Target, human lysosomal thioesterase PPT2: SYKPVIVVHGLFDSSYSFRHLLEYINETHPGTVVTVLDLFDGRESLRPLWEQVQGFREAVVPIMAKAPQGVHLICYSQGGLVCRALLSVMDDHNVDSFISLSSPQMGQYGDTDYLKWLFPTSMRSNLYRICYSPWGQEFSICNYWHDPHHDDLYLNASSFLALINGERDHPNATVWRKNFLRVGHLVLIGGPDDGVITPWQSSFFGFYDANETVLEMEEQLVYLRDSFGLKTLLARGAIVRCPMAGISHTAWHSNRTLYETCIEPWLS

Starting antibody Fv (each chain numbered sequentially; H: and L: mark heavy and light chain residues, and target residues have no prefix): VH: QVQLVQSGAEVKKPGSSVKVSCKASGGTFSSYAISWVRQAPGQGLEYLGYIIPIFGTANYNEKFKGRVTITADKSTSTAYMELSSLRSEDTAVYYCARAEYGDKSYPHFDYWGQGTMVTVSS VL: DVVMTQSPLSLPVTLGQPASISCRSSQSLVYSDGNTYLYWFQQRPGQSPRRLIYKVSNRDSGVPDRFSGSGSGTDFTLKISRVEAEDVGVYYCMQGTHWPYTFGQGTKLEIK

Predicted starting complex, target first:
């Protein structure tokens, strides 16, 4: 009766992290088939994002084929970028709700909890030297690193984010936009107490200007030019913004109030 | 002032493993790529792989996949390269190298260790 | 893998005369950021390699100005304007654009 749900995890993550989310779905939508994709977990989540997109594409094809009425995606953190690229590269996807759970959709410019654990001192002002190089782009973190003080380097060196955002020319950009626009709803979830996604507004397609002032989605050039379909989706009423305070990065998939408020209404 | 000091020469039998260390001093360790390159006697240079210690994982040349493991220990500023299932053709000098980020855009081979001779013979 | 082909493989030169080493790649070395990640290294007898040139034409700190690099796309050249005795050794080009990164075969420079 309910559409199947596909779950895509984030950096250094695995399918076990979603056990509470699975319980919530079972309680409110009994009989729903939920598949948490068990690919690129742990350190494999550092593989280049295009490699991950290809692998996840292969995994979702049979699930979507069995559900001609459509499926929902719940995509967490880095996984939200994988999912957005999937929706762009698949001309035959049948995704109704794309639920982006605290994902760095416009990029990341902050020390992650992982980086802070590894480096007590801040590295964000220097990471561009690693990331905006061929050898840095071999790691997923660098595929969406977005240093607002080196935007020229970002625009030219990013092998992933600048392309799927339409910030750098790509021959497939028109097709990618068409494919992404096939989604029924884009549900954006995040909040100010996340602690990892920086700025937290990246989860809502906001990001820093050169002065580290956050520009919201409607102020972004990629929105204004409708580079990959955000303006069209907003005009259709297909974008849902669900911010919630008080939730840390690792708690988004294990908070019942978050689930009931932001996720449950979209799992038809 | 950056120095890379490698562990000493090793003589190994075919089928065994070797682990070479590369200790960095005189600079920040975690934000530089540490590369491993080898040179068989009288031969050219061959790239094994590299690690960016802040990410905790390495990128490997497929030629050596399954036999090479590259790691880093940030607390000791030391990188390691382990090569398993040794063959006689693995006899080479093994170098670690580090790129400097400063006012240069080349992140590899700015500083080189002294080399570690690994001899594989029965 | 990108194949890097150097020529000549042996280069005897009279002291004070110029030397030129060619390096050709099997693919363009221009990366999406517009940079060309082509490097030149010198290995003196009994020593570790030393970077001379990064990104085609930029000399590393402390490298004498008699060394210069040039080229684009797939064809690159290292020139030494006046060879000195200390320049004896093997010279390698290397590409850092396409993983795995690869070296040329080496050019042995000797004083004749």
């Amino acid at each position: 009766s309910y559409k199947p749900v596909i779950v895509v995890h984030g950096l250094f993550d695995s399918s076990y992290s979603f056990r509470h989310l699975l319980e919530y779905i079972n309680e409110t939508h009994p009989g729903t088939v939920v598949t948490v994709l068990d690919l690129f977990d742990g350190r494999e989540s550092l593989r280049p994002l295009w490699e991950q997109v290809q692998g996840f594409r292969e995994a979702v094809v049979p699930i979507m084929a069995k559900a001609p009425q459509g499926v929902h995606l719940i995509c967490y953190s880095q996984g939200g970028l994988v999912c957005r690229a999937l929706l762009s590269v698949m001309d035959d996807h049948n995704v109704d709700s794309f639920i982006s759970l605290s994902s760095p959709q416009m990029g990341q410019y902050g020390d992650t909890d992982y980086l802070k654990w590894l480096f007590p001192t801040s590295m964000r002002s220097n990471l561009y030297r690693i990331c905006y190089s061929p050898w840095g782009q071999e790691f997923s973190i660098c595929n969406y690193w977005h240093d607002p003080h080196h935007d020229d380097l970002y625009l030219n060196a990013s092998s992933f984010l600048a392309l799927i955002n339409g910030e750098r020319d790509h021959p497939n950009a028109t097709v990618w936009r068409k494919n992404f626009l096939r989604v029924g709803h884009l549900v954006l979830i995040g909040g100010p107490d996340d602690g990892v996604i920086t700025p937290w507004q990246s989860s809502f397609f906001g990001f820093y200007d050169a002065n580290e002032t956050v520009l919201e989605m409607e102020e972004q050039l990629v929105y204004l030019r409708d580079s990959f379909g955000l303006k069209t989706l907003l005009a259709r009423g297909a974008i849902v913004r669900c911010p919630m305070a008080g939730i840390s990065h690792t708690a988004w998939h294990s908070n019942r109030t978050l689930y009931e408020t932001c996720i449950e209404p979209w799992l038809s | 002032q950056v120095q890379l000091v490698q562990s000493g020469a090793e003589v190994k039998k075919p089928g065994s493993s070797v682990k070479v260390s590369c200790k960095a001093s005189g600079g920040t360790f975690s934000s530089y790529a540490i590369s491993w390159v080898r040179q068989a006697p009288g031969q050219g240079l061959e790239y094994l792989g590299y690690i960016i210690p802040i990410f905790g994982t390495a990128n490997y040349n497929e030629k050596f996949k399954g036999r090479v493991t590259i790691t880093a220990d940030k607390s000791t500023s030391t990188a390691y390269m382990e090569l398993s299932s040794l063959r006689s053709e693995d006899t080479a000098v093994y170098y670690c190298a580090r790129a400097e980020y400063g006012d240069k855009s080349y992140p590899h081979f700015d500083y080189w260790g002294q080399g570690t001779m690994v001899t594989v013979s029965s | 893998d990108v194949v890097m082909t150097q020529s000549p493989l042996s280069l005897p030169v009279t002291l004070g005369q110029p030397a030129s080493i060619s390096c050709r790649s099997s693919q363009s070395l221009v990366y999406s950021d517009g940079n060309t990640y082509l490097y030149w290294f010198q290995q003196r007898p009994g020593q570790s390699p030393r970077r001379l040139i990064y990104k085609v034409s930029n000399r590393d700190s402390g490298v004498p100005d008699r060394f210069s690099g040039s080229g684009s796309g797939t064809d690159f050249t290292l020139k030494i304007s006046r060879v000195e005795a200390e320049d004896v050794g093997v010279y390698y080009c290397m590409q850092g654009t396409h993983w795995p990164y690869t070296f040329g075969q080496g050019t042995k420079l000797e004083i004749k």

All structures and binding changes described here were computed from models of the interface, not measured.

## Variant 1: H:T57Q + L:H98K

H:Thr57, in CDR-H2, rested against Leu46 and Phe139 of the target, while L:His98, in CDR-L3, had no lasting contact. With these mutations, the complex was predicted to stay about as stable as before, so the starting design remained the current lead. Glutamine touched the same two residues and lysine found no partner, which probably explains the lack of change.

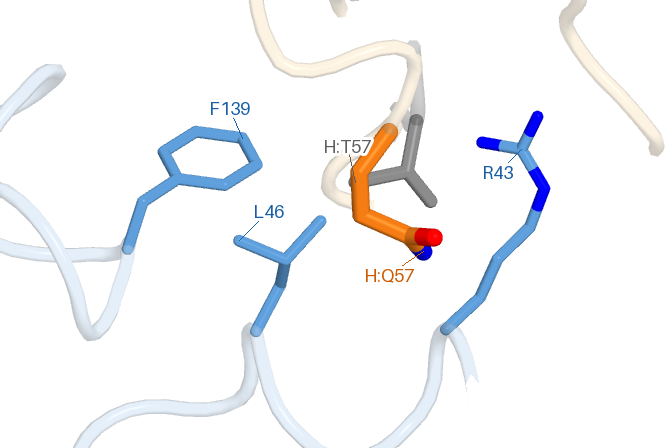
H:T57Q beside Arg43, Leu46 and Phe139, with the old side chain gray, the new one orange and target residues blue. Dashes in these pictures mark polar contacts in a single prediction; the discussion ignores those that don't recur across predictions.

## Variant 2: H:S31H + H:D103S

H:Ser31, in CDR-H1, grazed Met123 and Ile130, and H:Asp103, in CDR-H3, made no consistent contact. With both mutations in place, predicted binding was far weaker than for the current lead. The antibody could not be placed reliably on the target, so no contacts explained the loss.

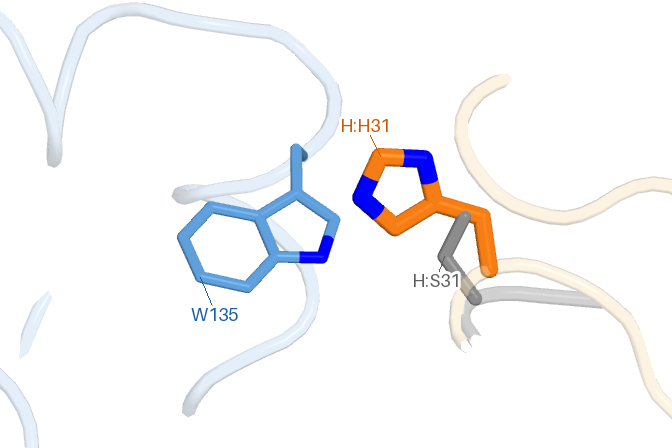
H:S31H with Trp135, the old binder superimposed on the new pose.

## Variant 3: H:S31D + H:H108P + L:Y101F

H:Ser31 lay at the fringe of Met123 and Ile130. H:His108 in CDR-H3 and L:Tyr101 in CDR-L3 both leaned on Trp135, and the tyrosine also hydrogen-bonded to its backbone. The combination was predicted to be slightly affinity-enhancing and became the current lead.

L:Phe101 kept the ring contact without the hydrogen bond, H:Pro108 had no regular partner, and H:Asp31 only brushed Met123. Elsewhere, H:Phe55 reached Leu127, H:Asn59 met Glu138, and H:Lys74 bonded to the Leu118 backbone. A small resettling of the interface may have outweighed the local losses, but no single mutation could be credited.

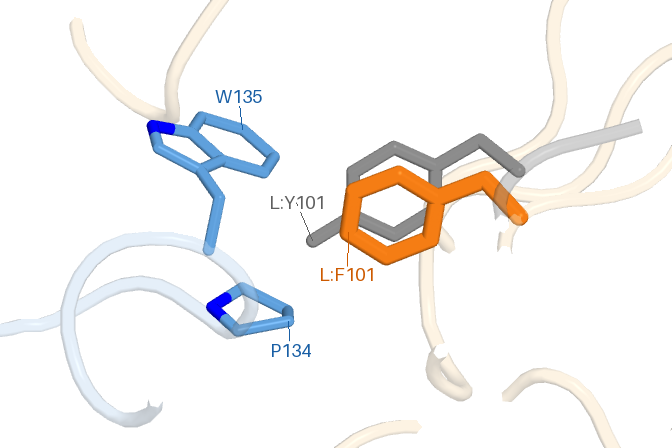
L:Y101F beside Pro134 and Trp135.

## Variant 4: L:Y37F

L:Tyr37, in CDR-L1, sat against Pro134. Compared with the current lead, this variant was predicted to bind worse, and it was dropped.

Phenylalanine still touched Pro134. Despite some gains elsewhere, however, H:Phe55 lost Leu127 and Ile141, and the H:Gly56 backbone lost its hydrogen bond to Arg43. The tyrosine hydroxyl may have helped orient the antibody without itself bonding to the target.

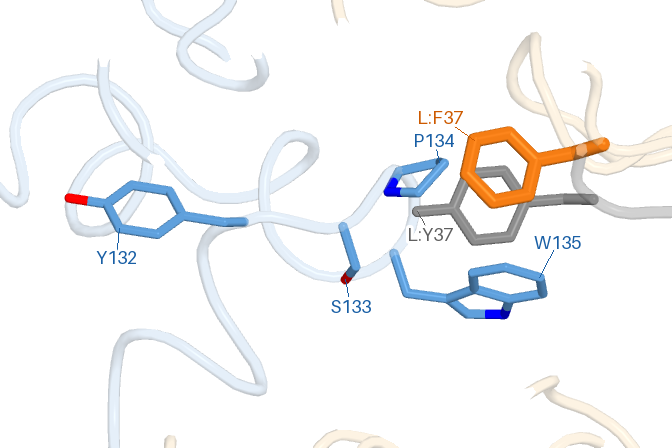
L:Y37F beside Tyr132, Ser133, Pro134 and Trp135.

## Variant 5: H:K104Y

H:Lys104, in CDR-H3, had no stable hold on the target. After the mutation, the modelled complex was about as strong as before, and the lead was unchanged.

Tyrosine hydrogen-bonded to the backbones of Tyr132 and Ser133 and packed against both, as well as Leu153 and Ala157. Meanwhile, L:Tyr31 lost Ser133 and Ala157. One tyrosine apparently took over surface that another had covered, so the new contacts brought little net gain.

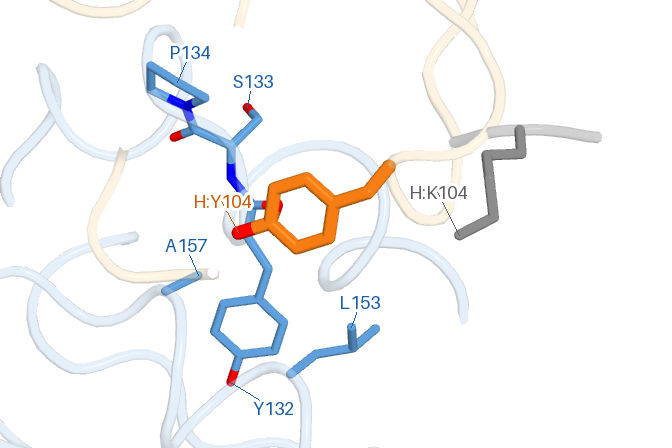
H:K104Y with Tyr132, Ser133, Leu153 and Ala157, the old binder superimposed on the new pose.

## Variant 6: H:T57Q

H:Thr57, lying against Leu46 and Phe139, was now mutated alone. With glutamine in place, predicted binding was about the same as for the current lead, which was retained. The longer polar side chain kept both partners and seemed interchangeable with threonine here. H:Lys65 also came near the similarly charged Arg47, at no evident cost.

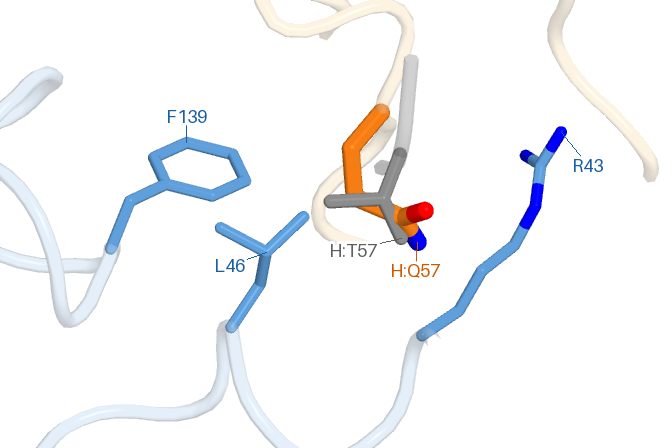
H:T57Q beside Arg43, Leu46 and Phe139.

## Variant 7: H:K104T + H:P108A

Neither H:Lys104 nor H:Pro108 consistently touched the target. The pair was computed to be affinity-neutral and was not kept. The replacements made no lasting contact either. A new salt bridge from H:Asp31 to Arg129 and extra CDR-H1 packing may have been offset by losses at H:Asn59 and L:Tyr31.

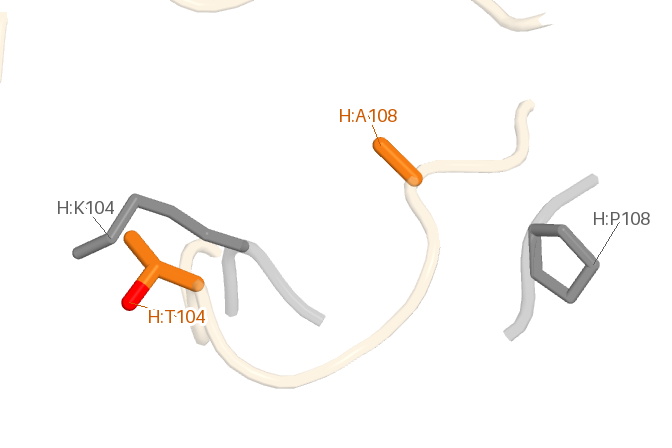
H:K104T + H:P108A, the old binder superimposed on the new pose, with no target residue near enough to draw.

## Variant 8: H:N59R + H:D103S

H:Asn59, in CDR-H2, touched and hydrogen-bonded to Glu138, while H:Asp103 skimmed Arg129. The variant's predicted binding was judged slightly better, and it became the current lead.

H:Arg59 formed salt bridges with Glu51 and Glu138 and lay against Pro48, whereas H:Ser103 had no steady partner. A long, positive side chain reaching two carboxylates was a plausible source of the gain, although it was not tested alone. Its closeness to the positive Arg47 may have limited the benefit.

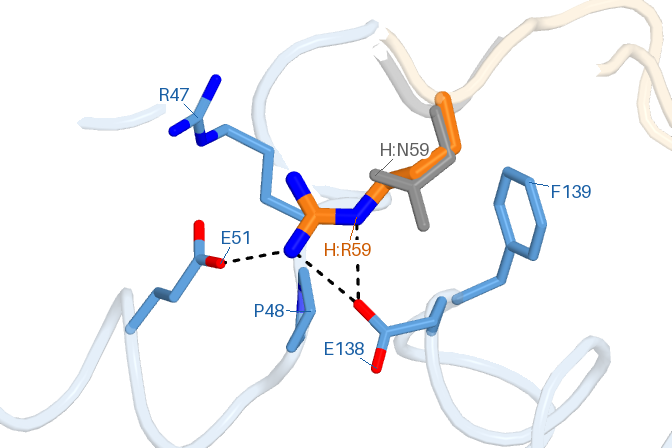
H:N59R among Arg47, Pro48, Glu51, Glu138 and Phe139.

## Variant 9: H:S105G + H:P108A

In this lead, H:Pro108 rested on Trp135, while H:Ser105 had no regular contact. Owing to the two mutations, the complex was predicted to weaken slightly, and they were set aside.

H:Ala108 lost Trp135, although H:Pro107 and L:Tyr39 now reached it, and H:Gly105 only grazed Arg129, Tyr132 and Ser133. Removing a proline while adding a glycine may have loosened CDR-H3.

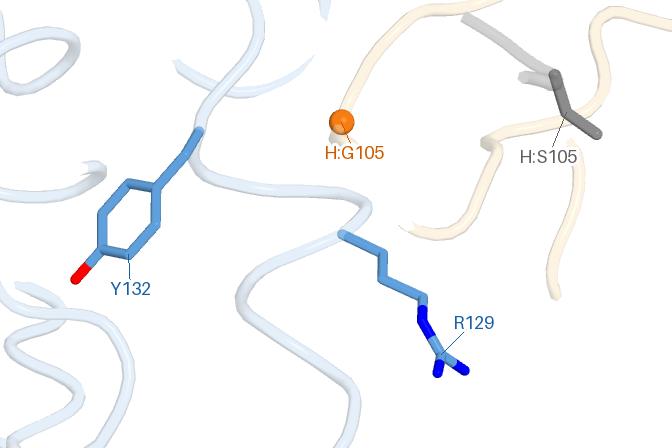
H:S105G with Arg129 and Tyr132, the old binder superimposed on the new pose.

## Variant 10: H:R59E + H:G102D + H:S105G

H:Arg59 bridged Glu51 and Glu138. In CDR-H3, H:Gly102 lightly touched Arg129 and H:Ser105 had no lasting partner. With all three mutations in place, expected binding was far weaker than for the current lead, and the variant was discarded.

No dependable binding geometry emerged. Repulsion between H:Glu59 and the two target glutamates was a reasonable suspect, though the three effects could not be separated.

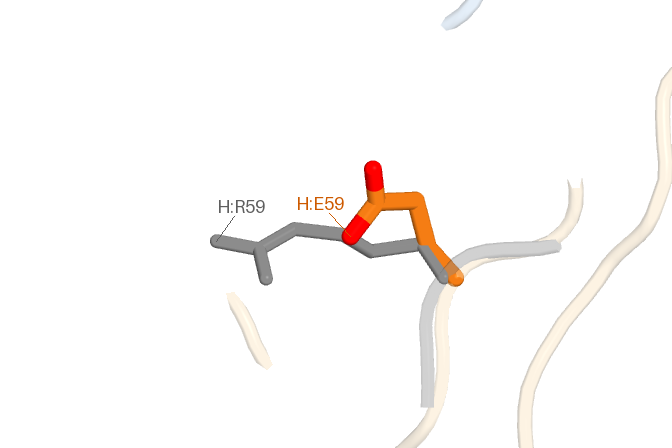
H:R59E, the old binder superimposed on the new pose, with no target residue within drawing range.

## Variant 11: H:A99G + H:E100S

H:Ala99 and H:Glu100, at the base of CDR-H3, did not steadily engage the target. The prediction was affinity-neutral, and the lead stood. Neither smaller residue gained a partner. Added packing elsewhere, against Leu118 and Arg168, perhaps balanced the lost hydrogen bond between H:Gly56 and Arg43.

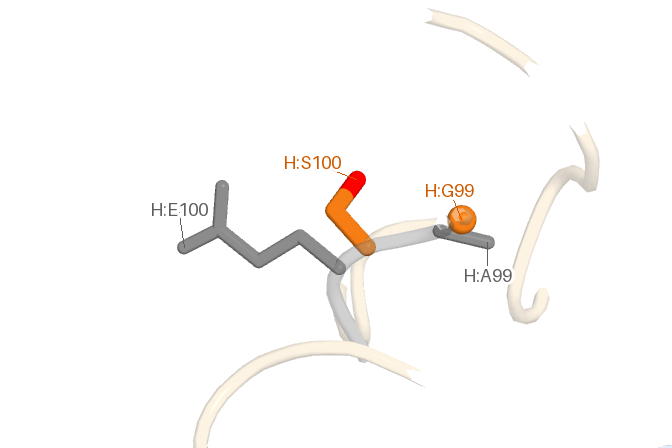
H:A99G + H:E100S, with no target residue close enough to show.

## Variant 12: H:T57Q + H:S105G + H:P107E + L:H98K

Of the four original residues, only H:Thr57 had regular contacts, with Leu46 and Phe139. Set against the current lead, the variant was predicted to bind better, and all four mutations were carried forward.

H:Gln57 added Arg43 to its partners, and the H:Gly102 backbone gained a hydrogen bond to Arg129. The other new residues made no lasting contact, so a reshaped CDR-H3 may have contributed. Only H:P107E had not been tried before, but the gain could equally have required the combination.

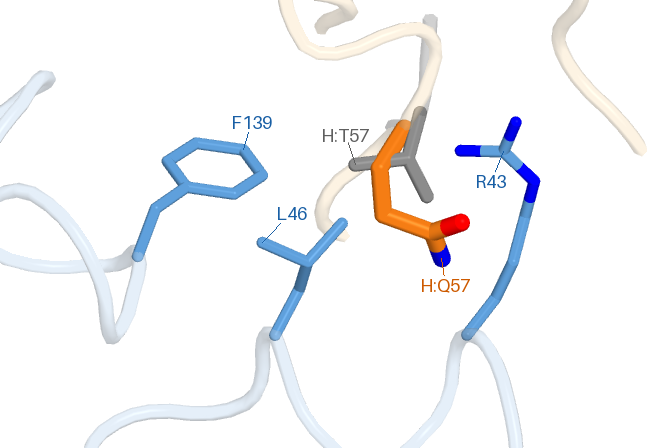
H:T57Q beside Arg43, Leu46 and Phe139.

## Variant 13: H:G102D

H:Gly102 bonded to Arg129 through its backbone. The mutation left the predicted strength of the complex about the same and was not adopted.

H:Asp102 lost that bond, but H:Asp31 formed a salt bridge with Arg129, possibly compensating. This tolerance, albeit in a different background, strengthened the suspicion that H:R59E had caused the loss in variant 10.

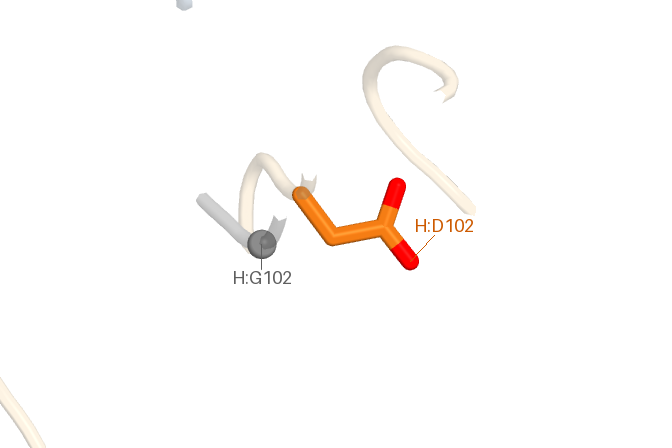
H:G102D, with no target residue near enough to draw.

## Variant 14: H:Q57G + H:A99G

H:Gln57 lay against Arg43, Leu46 and Phe139, while H:Ala99 had no consistent contact. With both glycines in place, modelled binding was stronger, and this variant became the current lead.

H:Gly57 only brushed those three residues, and the bond from H:Gly102 to Arg129 disappeared. However, framework residue H:Glu62 gained a salt bridge to Arg47, and H:Tyr106 shifted from Ser133 to Ile130. Removing side chains may have let the loops settle more favorably, though neither mutation was isolated.

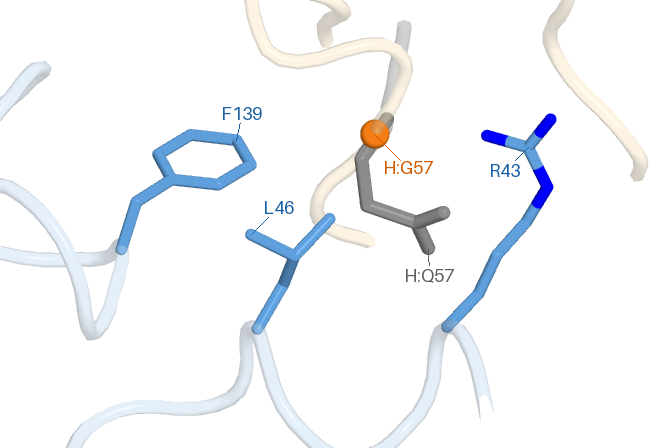
H:Q57G beside Arg43, Leu46 and Phe139.

## Variant 15: H:I54L + H:F55Y

At the tip of CDR-H2, H:Ile54 touched Leu115, Phe119 and Met123, and H:Phe55 nestled among Leu127, Phe139, Ile141 and Cys142. The pair was predicted to be affinity-neutral, leaving the lead as it was.

Leucine exchanged Met123 for Leu127, while tyrosine kept only Ile141 and Cys142. This hydrophobic patch seemed to tolerate similar bulky residues. The salt bridge from H:Glu62 to Arg47 was lost, perhaps offset by one from H:Asp31 to Arg129.

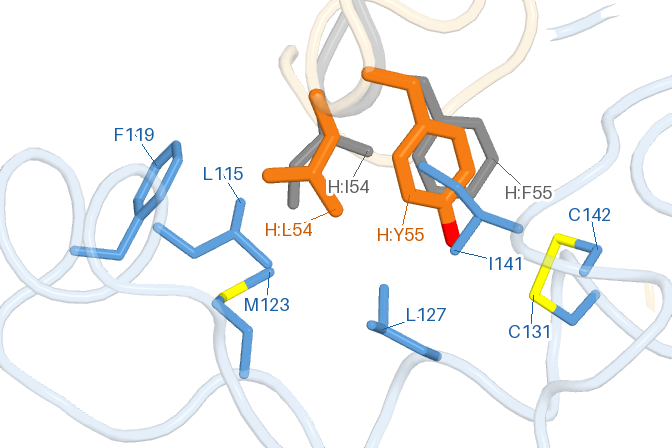
H:I54L + H:F55Y among Leu115, Phe119, Met123, Leu127, Ile141 and Cys142.

## Variant 16: H:G57V + H:R59Y + H:Y101D

H:Gly57 skimmed Arg43, Leu46 and Phe139, H:Arg59 paired with Glu51 and Glu138, and H:Tyr101 in CDR-H3 covered Arg129 and Ile130. The variant's computed binding was judged far worse than the current lead's, and it was rejected.

Valine packed more fully than glycine, H:Tyr59 bonded to the Glu138 backbone, and H:Asp101 formed a salt bridge with Arg129. Yet position 59 lost its salt bridges, position 101 lost Ile130, and the links from H:Gly56 to Arg43 and H:Glu62 to Arg47 vanished. Together, these losses probably outweighed the gains.

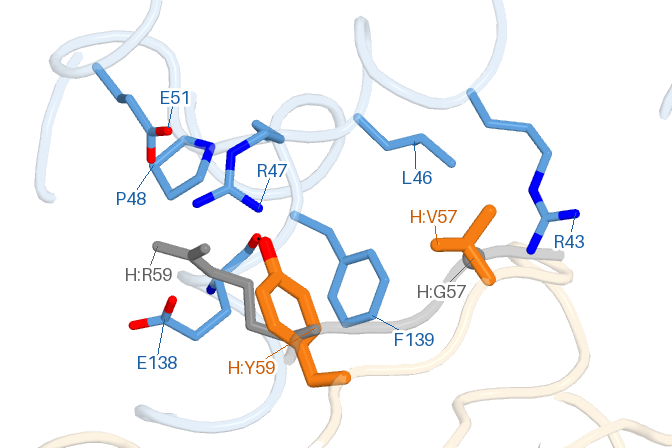
H:G57V + H:R59Y among Arg43, Leu46, Arg47, Glu51, Glu138 and Phe139.

## The final design and what PPT2 favored

Variant 14 was the best overall and was predicted to bind far better than the start, with a confidently modelled interface. It carried H:S31D + H:T57G + H:N59R + H:A99G + H:D103S + H:S105G + H:P107E + H:H108P + L:H98K + L:Y101F.

Final sequence: VH: QVQLVQSGAEVKKPGSSVKVSCKASGGTFSDYAISWVRQAPGQGLEYLGYIIPIFGGARYNEKFKGRVTITADKSTSTAYMELSSLRSEDTAVYYCARGEYGSKGYEPFDYWGQGTMVTVSS VL: DVVMTQSPLSLPVTLGQPASISCRSSQSLVYSDGNTYLYWFQQRPGQSPRRLIYKVSNRDSGVPDRFSGSGSGTDFTLKISRVEAEDVGVYYCMQGTKWPFTFGQGTKLEIK

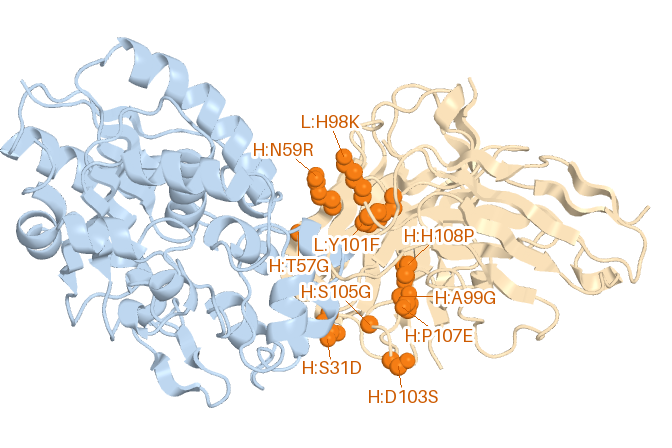
The final complex, with the target pale blue, the binder pale orange and side chains that differ from the start as orange spheres.

The predictions favored hydrophobic cover for two patches. Bulky nonpolar residues at H:52, H:54 and H:55 covered the surface around Phe119, Leu127, Ile130 and Phe139, with H:Tyr101 also on Ile130. Rings surrounded Pro134 and Trp135, among them H:Tyr50, H:Tyr106, H:Pro108, L:Tyr37 and L:Phe101. Phenylalanine sufficed at L:101, but tyrosine was preferred at L:37.

Around these patches, the models favored complementary charges, with arginine at H:59 facing Glu51 and Glu138 and glutamate at H:62 facing Arg47. Hydrogen bonds tied H:Gly56 to Arg43 and CDR-L1 to Asn156. Glycines at H:57, H:99 and H:105 belonged to favorable combinations, without individual proof of benefit.

The predictions argued against removing the L:Tyr37 hydroxyl. Less certainly, since these mutations came in groups, they argued against replacing H:Arg59 with glutamate or tyrosine, or placing aspartate at H:101 or histidine at H:31. Extra contacts at one residue did not ensure better predicted binding when existing ones were lost elsewhere.